Scientist: The target is a DUF7668 domain-containing protein from Stenotrophomonas: MVRKDLHNETAVDDAFRPTLTWMADEIAAGRAPRASNVRLRTADTWDVIVDIVEDYGETLVSLPEAAWATSVSHWMGGHWHVLVDLYTAAEGQSDLVMDVSIAETEAGFEYILHLVYVP

The starting nanobody, numbered sequentially rather than by an antibody scheme, is: EVQLVESGGGLVQPGGSLRLSCAASGFTFSNYVMSWVRQAPGKGLEWVATIYFVENWTDYVDSVKGRFTISRDNAKKSLYLQMNSLRAEDTAVYYCAKGGSLPLWRESRGQGTLVTVSS

Predicted structure:
Amino acid sequence: MVRKDLHNETAVDDAFRPTLTWMADEIAAGRAPRASNVRLRTADTWDVIVDIVEDYGETLVSLPEAAWATSVSHWMGGHWHVLVDLYTAAEGQSDLVMDVSIAETEAGFEYILHLVYVP
Amino acid sequence: EVQLVESGGGLVQPGGSLRLSCAASGFTFSNYVMSWVRQAPGKGLEWVATIYFVENWTDYVDSVKGRFTISRDNAKKSLYLQMNSLRAEDTAVYYCAKGGSLPLWRESRGQGTLVTVSS
């Protein structure tokens, strides 16, 4: 069971990591991460992400295991708010985060990609 | 240098209202996600609300939905939190934060503003 702690950041729970890695890898490959349990917040979210990543000016790479040492999760009372540190070829860990909301469902978890940005 | 200065806190009775303000400088305010976080006595930081720079999308911790409204004025480089129907559990020091994450980032935040809800 994933910890629900309103008052502390936590590491990203292992249960979330496979899907979050897939989402980050799709973004790095230039594809919007859509699946039955993964959606974008709005119809425009992907175009905005593309613009932000282009403006950032470095090339995203597949998410390494090292990302989990610094990525964080917050319980918001009804969902988790997760920030995943993204990686670029030039920098390793970049200034970009992937911002995702995660809610429990009967079948597991639903993931909503909010944005990619420099916090 | 990034500077964030919170104001508007005070003592209020349950059911009352307060409006918090945050004056920002040292960065291009309109390009960043902004958040309010709070710290209740003896507790860790709790994420309260976030406002994005794209379409002013917002998200809230469940306990404040319907009572608190985050807003921003990019021309005045200011962030706001309208707090209505205040409850004792809302008592905390409230901080304005640049970005969507708590202190695992190079967090710039101000000194905070104390909100005390007590009969």

Colleague: All structures and outcomes here are computed predictions, not experimental measurements.

Scientist: The first round tries F53D in the binder's CDR2. Does it strengthen binding?

Colleague: No, predicted binding gets much weaker, so the starting design remains our reference. F53 rests against the target's I52, L115 and Y117, and with aspartate no reliable binding pose emerges. A short, charged side chain is probably a poor match for that hydrophobic patch.

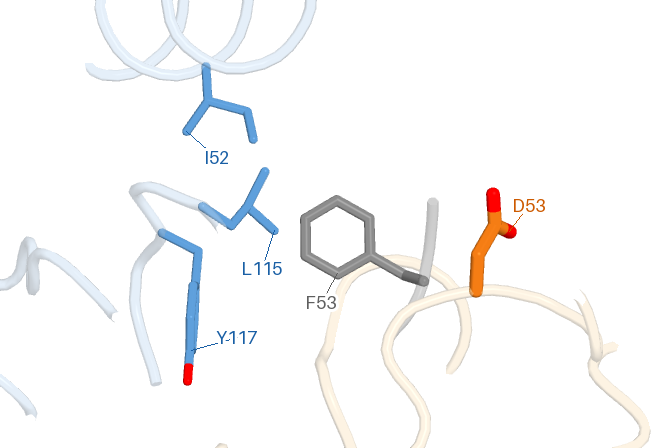
F53D overlaid on the earlier pose, with the old side chain gray, the new one orange, and target residues I52, L115 and Y117 blue. Each close-up shows one of several predicted models, with close polar atoms joined by dashes; the text follows the consensus of the predictions, so the two can differ.

Scientist: Can you tell me whether Y52S, next door, damages the interface?

Colleague: Yes, binding is expected to suffer badly. Y52 hydrogen-bonds to the target's D99 and lies against D99, H114, L115 and Y117. The serine variant cannot be placed with confidence. Serine keeps a hydroxyl, but presumably lacks the reach and packing surface of the ring.

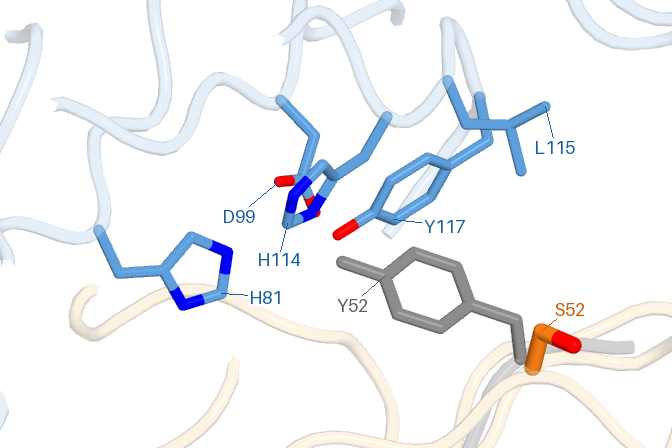
Y52S overlaid on the earlier pose, with target residues H81, D99, H114, L115 and Y117.

Scientist: Does E55N, also in CDR2, improve or worsen binding?

Colleague: It greatly improves predicted binding and becomes the reference. E55 holds a negative charge near the target's D44, whereas neutral asparagine only grazes that residue, which likely relieves repulsion. Nearby, the binder's W57 gains contact with target T42, and its T58 backbone hydrogen-bonds to target R41. Binder D59 trades a hydrogen bond to target H79 for a salt bridge with R41.

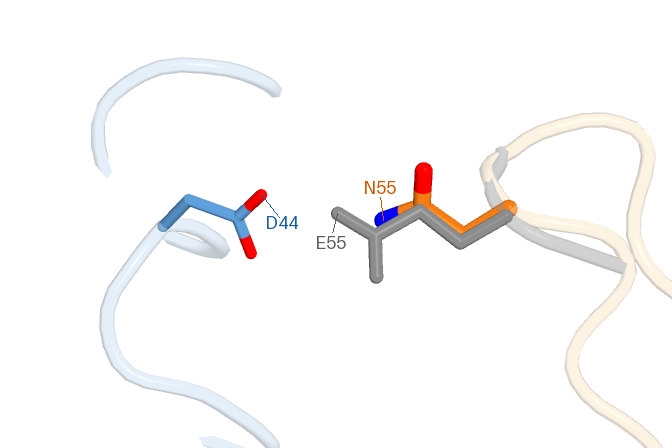
E55N beside target residue D44.

Scientist: Should I prioritize R106E, in CDR3, when choosing binders to make?

Colleague: No, predicted binding falls sharply. Neither side chain touches the target steadily. The binder's L102 leaves target S73 and L83 for N8, while its P103 and W105 pick up target E9 and H74, respectively. Reversing the charge may disturb the loop, but the contacts don't explain so large a loss.

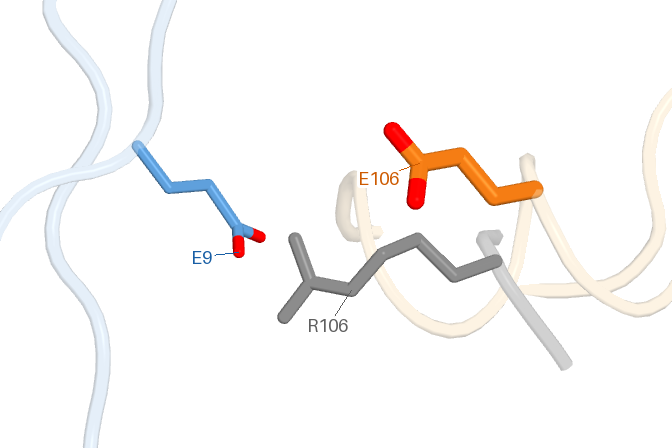
R106E with target residue E9.

Scientist: Does the CDR2 pair Y52M+N55S strengthen binding?

Colleague: No, modelled binding is far weaker. In the reference, Y52 hydrogen-bonds to target D99 and presses against D99 and H114, while N55 brushes target D44. The variant has no dependable pose. Methionine offers neither ring nor hydroxyl, a plausible cause, though this round cannot separate the edits.

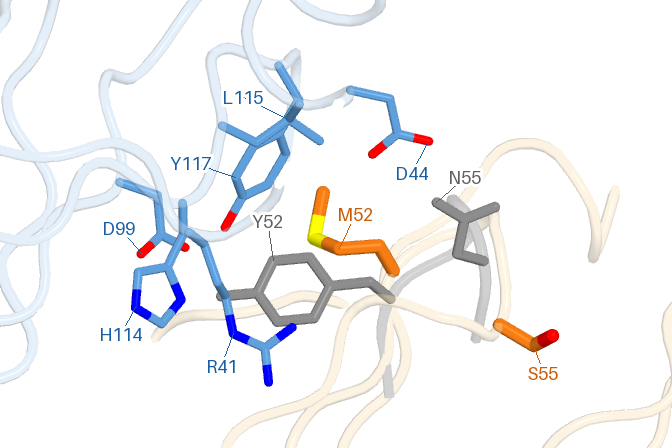
Y52M+N55S with target residues R41, D44, D99, H114, L115 and Y117.

Scientist: Would Y52D+R106K damage the interface?

Colleague: Yes, predicted binding suffers heavily, and no convincing complex emerges. Aspartate would put a negative charge where tyrosine hydrogen-bonds to the target's acidic D99. Lysine preserves the charge at a binder position with no steady contact, so I suspect Y52D, but neither edit is tested alone.

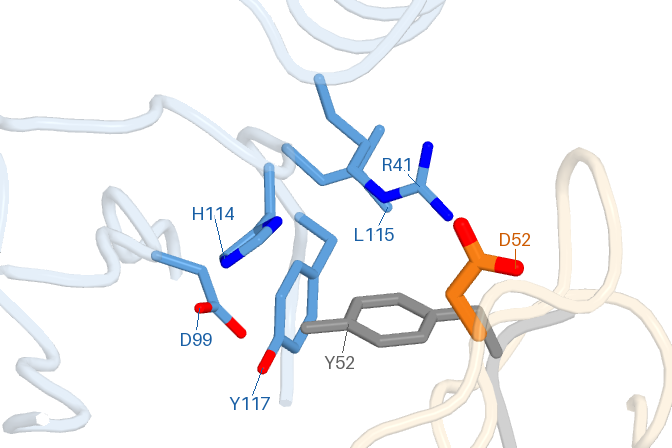
Y52D with target residues R41, D99, H114, L115 and Y117.

Scientist: Can you tell me whether P103L, in CDR3, improves or worsens binding?

Colleague: Neither; the prediction looks neutral, and the reference stays. Proline skims the target's E9, while leucine sits against it and adds a backbone hydrogen bond. Binder L104 also reaches target P119, but binder L102 lets go of target S73 and L83. The gains and losses may cancel.

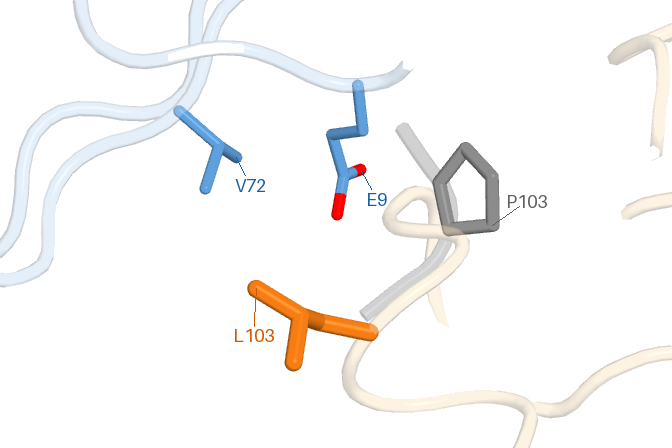
P103L with target residues E9 and V72, the old binder overlaid on the new pose.

Scientist: Should I prioritize the neighbouring edit, L104F?

Colleague: There is no particular reason to; computed binding is about the same, so it isn't kept. A glancing contact with target E9 becomes packing plus a backbone hydrogen bond. The binder's W105 also gains a backbone bond to E9 and its P103 meets target H74, while its L102 loses target S73. Extra contacts need not mean a better design.

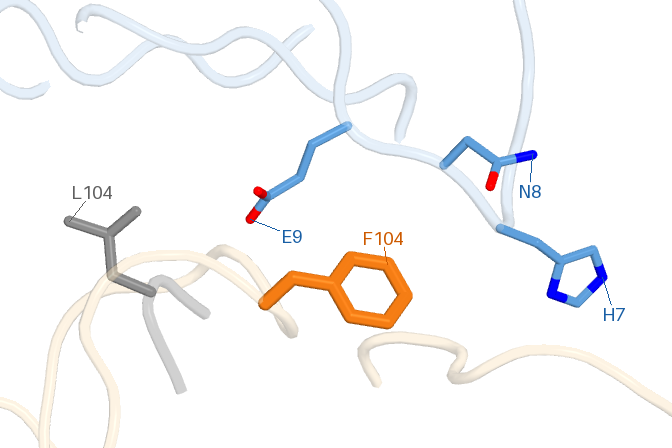
L104F with target residues H7, N8 and E9, the old binder overlaid on the new pose.

Scientist: Does W57I, back in CDR2, strengthen binding?

Colleague: Yes, it strengthens predicted binding and joins E55N in the reference. Isoleucine lies against target R41 and T42, as tryptophan does. The binder's W47 gains packing with target H74, and its Y52 and D59 gain hydrogen bonds to target H81 and H79, respectively. D59's salt bridge to R41 goes, as do binder L102's contacts with target S73 and H74. The smaller side chain may let its neighbours settle better.

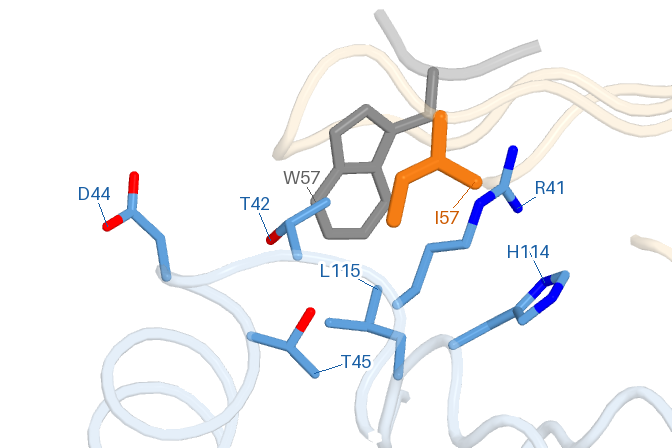
W57I with target residues R41, T42, D44, T45, H114 and L115.

Scientist: Would you expect Y32H, in CDR1, to damage the interface?

Colleague: Yes, predicted binding suffers. Tyrosine leans on the target's last residue, P119, whereas histidine only brushes V118 and P119. Aromatic rings often stack well on proline, and the smaller, more polar ring probably covers it less well.

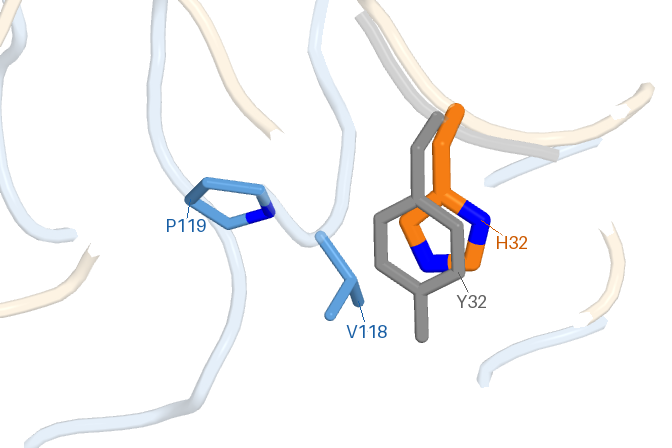
Y32H with target residues V118 and P119.

Scientist: Does Y52N improve or worsen binding?

Colleague: It worsens modelled binding greatly. In this reference, Y52 hydrogen-bonds to the target's H81, D99 and H114 and nestles against D99, H114, L115 and Y117. With asparagine, the pose is uncertain. An amide can make hydrogen bonds, but this one is probably too short to span those partners.

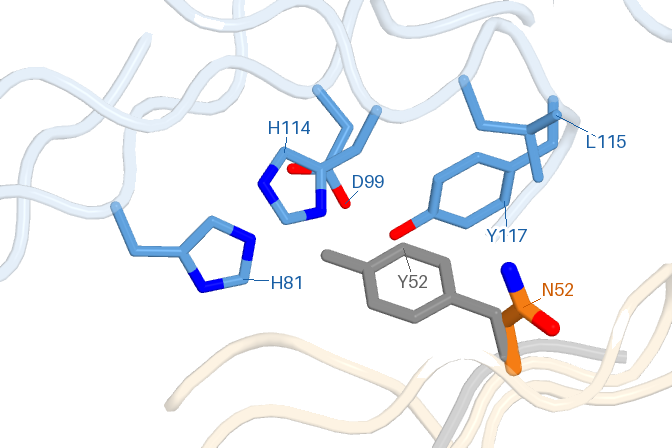
Y52N with target residues H81, D99, H114, L115 and Y117.

Scientist: Does F53L deserve priority?

Colleague: No, predicted binding drops steeply. Leucine keeps target L115 but loses I52 and Y117. Other contacts rearrange too: binder Y32 leaves target P119, and binder G44 loses its backbone hydrogen bond to target H7. Being hydrophobic seems insufficient here, as the patch appears to need the broad, flat ring.

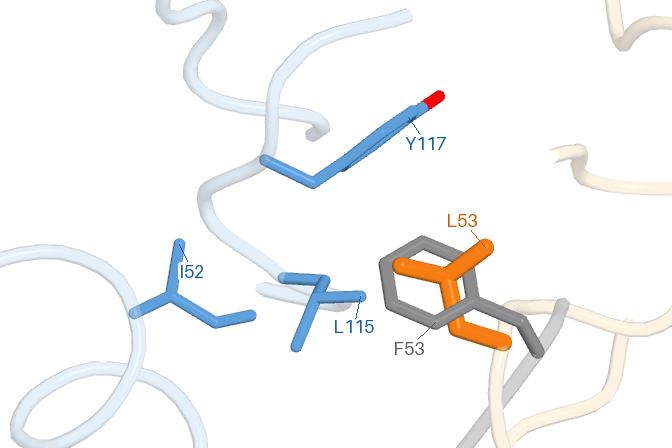
F53L with target residues I52, L115 and Y117.

Scientist: Does D59S, in CDR2, strengthen binding?

Colleague: No, computed binding gets much weaker. Aspartate touches and hydrogen-bonds to the target's H79, while serine makes only faint contact with target R41 and H114. Binder Y52 also loses its hydrogen bond to H114. The carboxylate's reach and charge likely help hold this stretch in place.

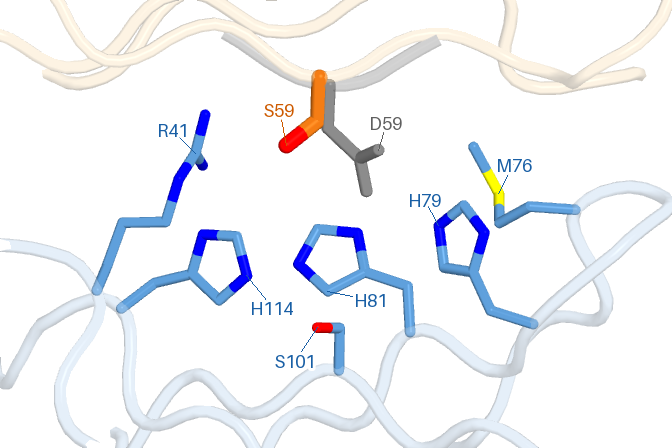
D59S with target residues R41, M76, H79, H81, S101 and H114.

Scientist: Can you tell me whether F53Y damages the interface?

Colleague: Yes, binding is predicted to suffer severely. Tyrosine keeps target Y117 but gives up I52 and L115. The binder's W47 and D59 also lose packing with target H74 and H79, respectively. The only addition is a hydroxyl, which may be too bulky or too polar for that patch.

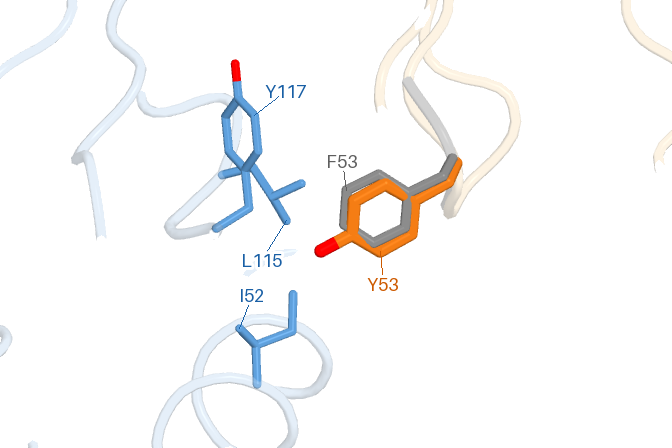
F53Y with target residues I52, L115 and Y117.

Scientist: Does I57Q+R106Q improve or worsen binding?

Colleague: It makes predicted binding far worse. Q57 keeps target R41, loses T42 and hydrogen-bonds to H114, while binder Y52 loses its own bond to H114. The binder's W47 and V61 come away from target H74 and M76, and position 106 still has no steady partner. Competition for H114 or loss of the arginine's charge could contribute; the round doesn't distinguish them.

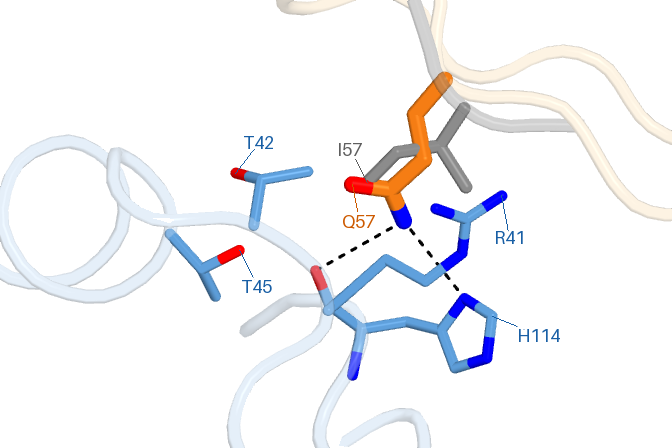
I57Q with target residues R41, T42, T45 and H114.

Scientist: Should I prioritize Y52P+F53Y?

Colleague: No, expected binding falls a long way, and the binder finds no trustworthy pose. Proline cannot reproduce Y52's hydrogen bonds to target H81, D99 and H114, and it constrains the backbone. F53Y alone already loses target I52 and L115, so both edits plausibly contribute.

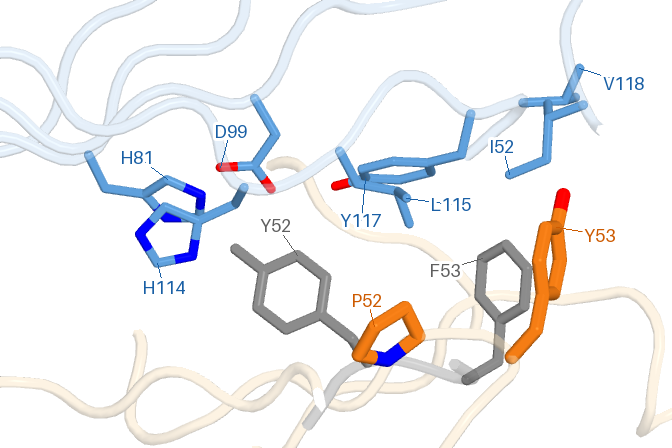
Y52P+F53Y with target residues I52, H81, D99, H114, L115, Y117 and V118.

Scientist: Does Y32P+S101W, spanning CDR1 and CDR3, strengthen binding?

Colleague: No, predicted binding is much weaker. Binder position 32 switches from target P119 to Y117, and W101 presses on target L83, where serine only skims E9 and L83. The pose shifts: binder D59 regains its salt bridge with target R41, but hydrogen bonds to target H7 and H114 are lost. Either proline's rigidity or tryptophan's bulk could be responsible.

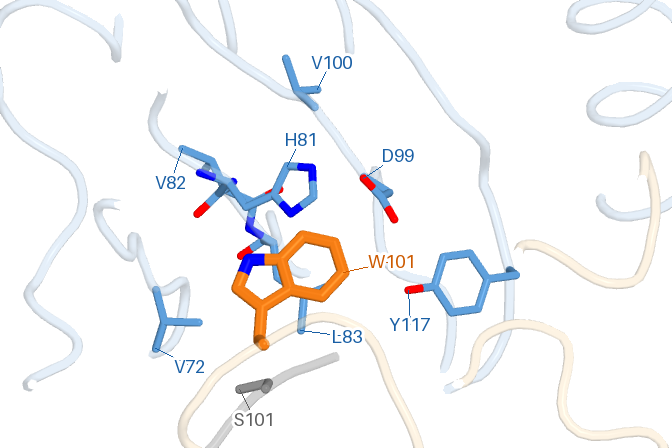
S101W with target residues V72, H81, V82, L83, D99, V100 and Y117.

Scientist: Would Y32H+P103Q damage the interface?

Colleague: No, it is predicted to benefit binding and becomes the reference. H32 again trades packing on target P119 for light contact with V118 and P119. Q103 has no steady partner, where proline grazes target E9. In the binder's framework, K43 gains contact with target H7, and W47 hydrogen-bonds to target H74. Since Y32H alone does worse against the same reference, P103Q appears to supply the gain, at least alongside H32. Replacing proline may relax CDR3, but the local contacts don't explain it, and P103L is neutral in an earlier background.

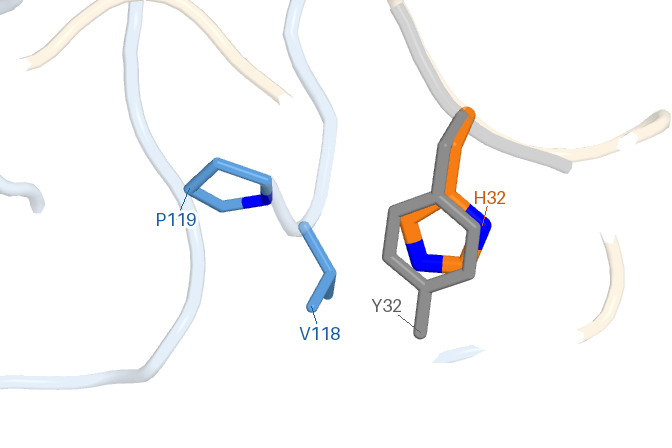
Y32H with target residues V118 and P119.

Scientist: Can you tell me whether Y52T improves or worsens binding?

Colleague: It worsens predicted binding greatly. The binder takes a different pose, with threonine touching target D25 and S62 and hydrogen-bonding to S62. Tyrosine's links to target H81, D99, H114 and L115 are gone, suggesting that it helps determine where the binder sits.

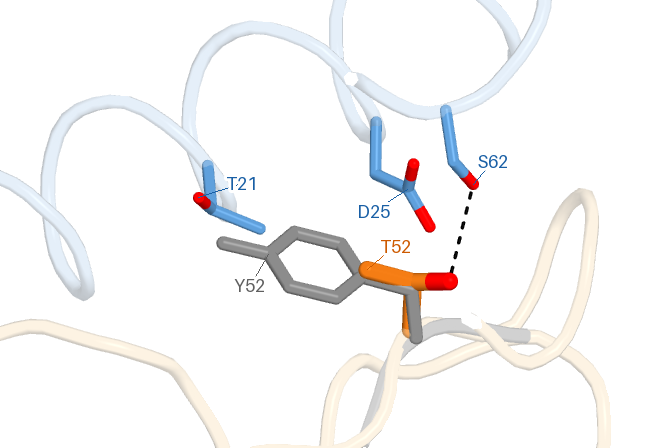
Y52T with target residues T21, D25 and S62, the old binder overlaid on the new pose.

Scientist: Which design comes out best overall?

Colleague: The one carrying Y32H+E55N+W57I+P103Q, with a confidently modelled interface and far better predicted binding than the start: EVQLVESGGGLVQPGGSLRLSCAASGFTFSNHVMSWVRQAPGKGLEWVATIYFVNNITDYVDSVKGRFTISRDNAKKSLYLQMNSLRAEDTAVYYCAKGGSLQLWRESRGQGTLVTVSS

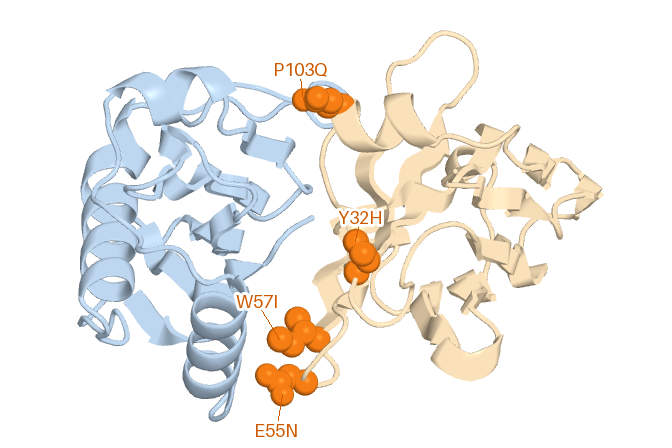
The whole final complex, with the target pale blue, the binder pale orange and side chains that differ from the start as orange spheres.

Scientist: What does this target want from a binder?

Colleague: The predictions favor an interface built around CDR2. They prefer tyrosine at 52, combining ring packing with hydrogen bonds to target H81, D99 and H114, and phenylalanine at 53 against target I52, L115 and Y117. They also favor neutral asparagine at 55, which ends up hydrogen-bonded to target T42, compact isoleucine at 57 against target R41 and T42, and aspartate at 59 for target H79.

The framework adds contacts that these edits leave untested: binder K43, G44 and E46 meet target H7, while binder W47, V61 and D62 cover target H74 and M76 through G78. In CDR3, the predictions favor keeping R106 and, alongside H32, using glutamine at 103. Extra packing on target E9 brings no clear gain.

They disfavor a negative charge at binder position 55, near target D44, as well as glutamate at 106 and serine at 59. Most consistently, they disfavor replacing Y52 or F53, where even an added hydroxyl on the phenylalanine is costly.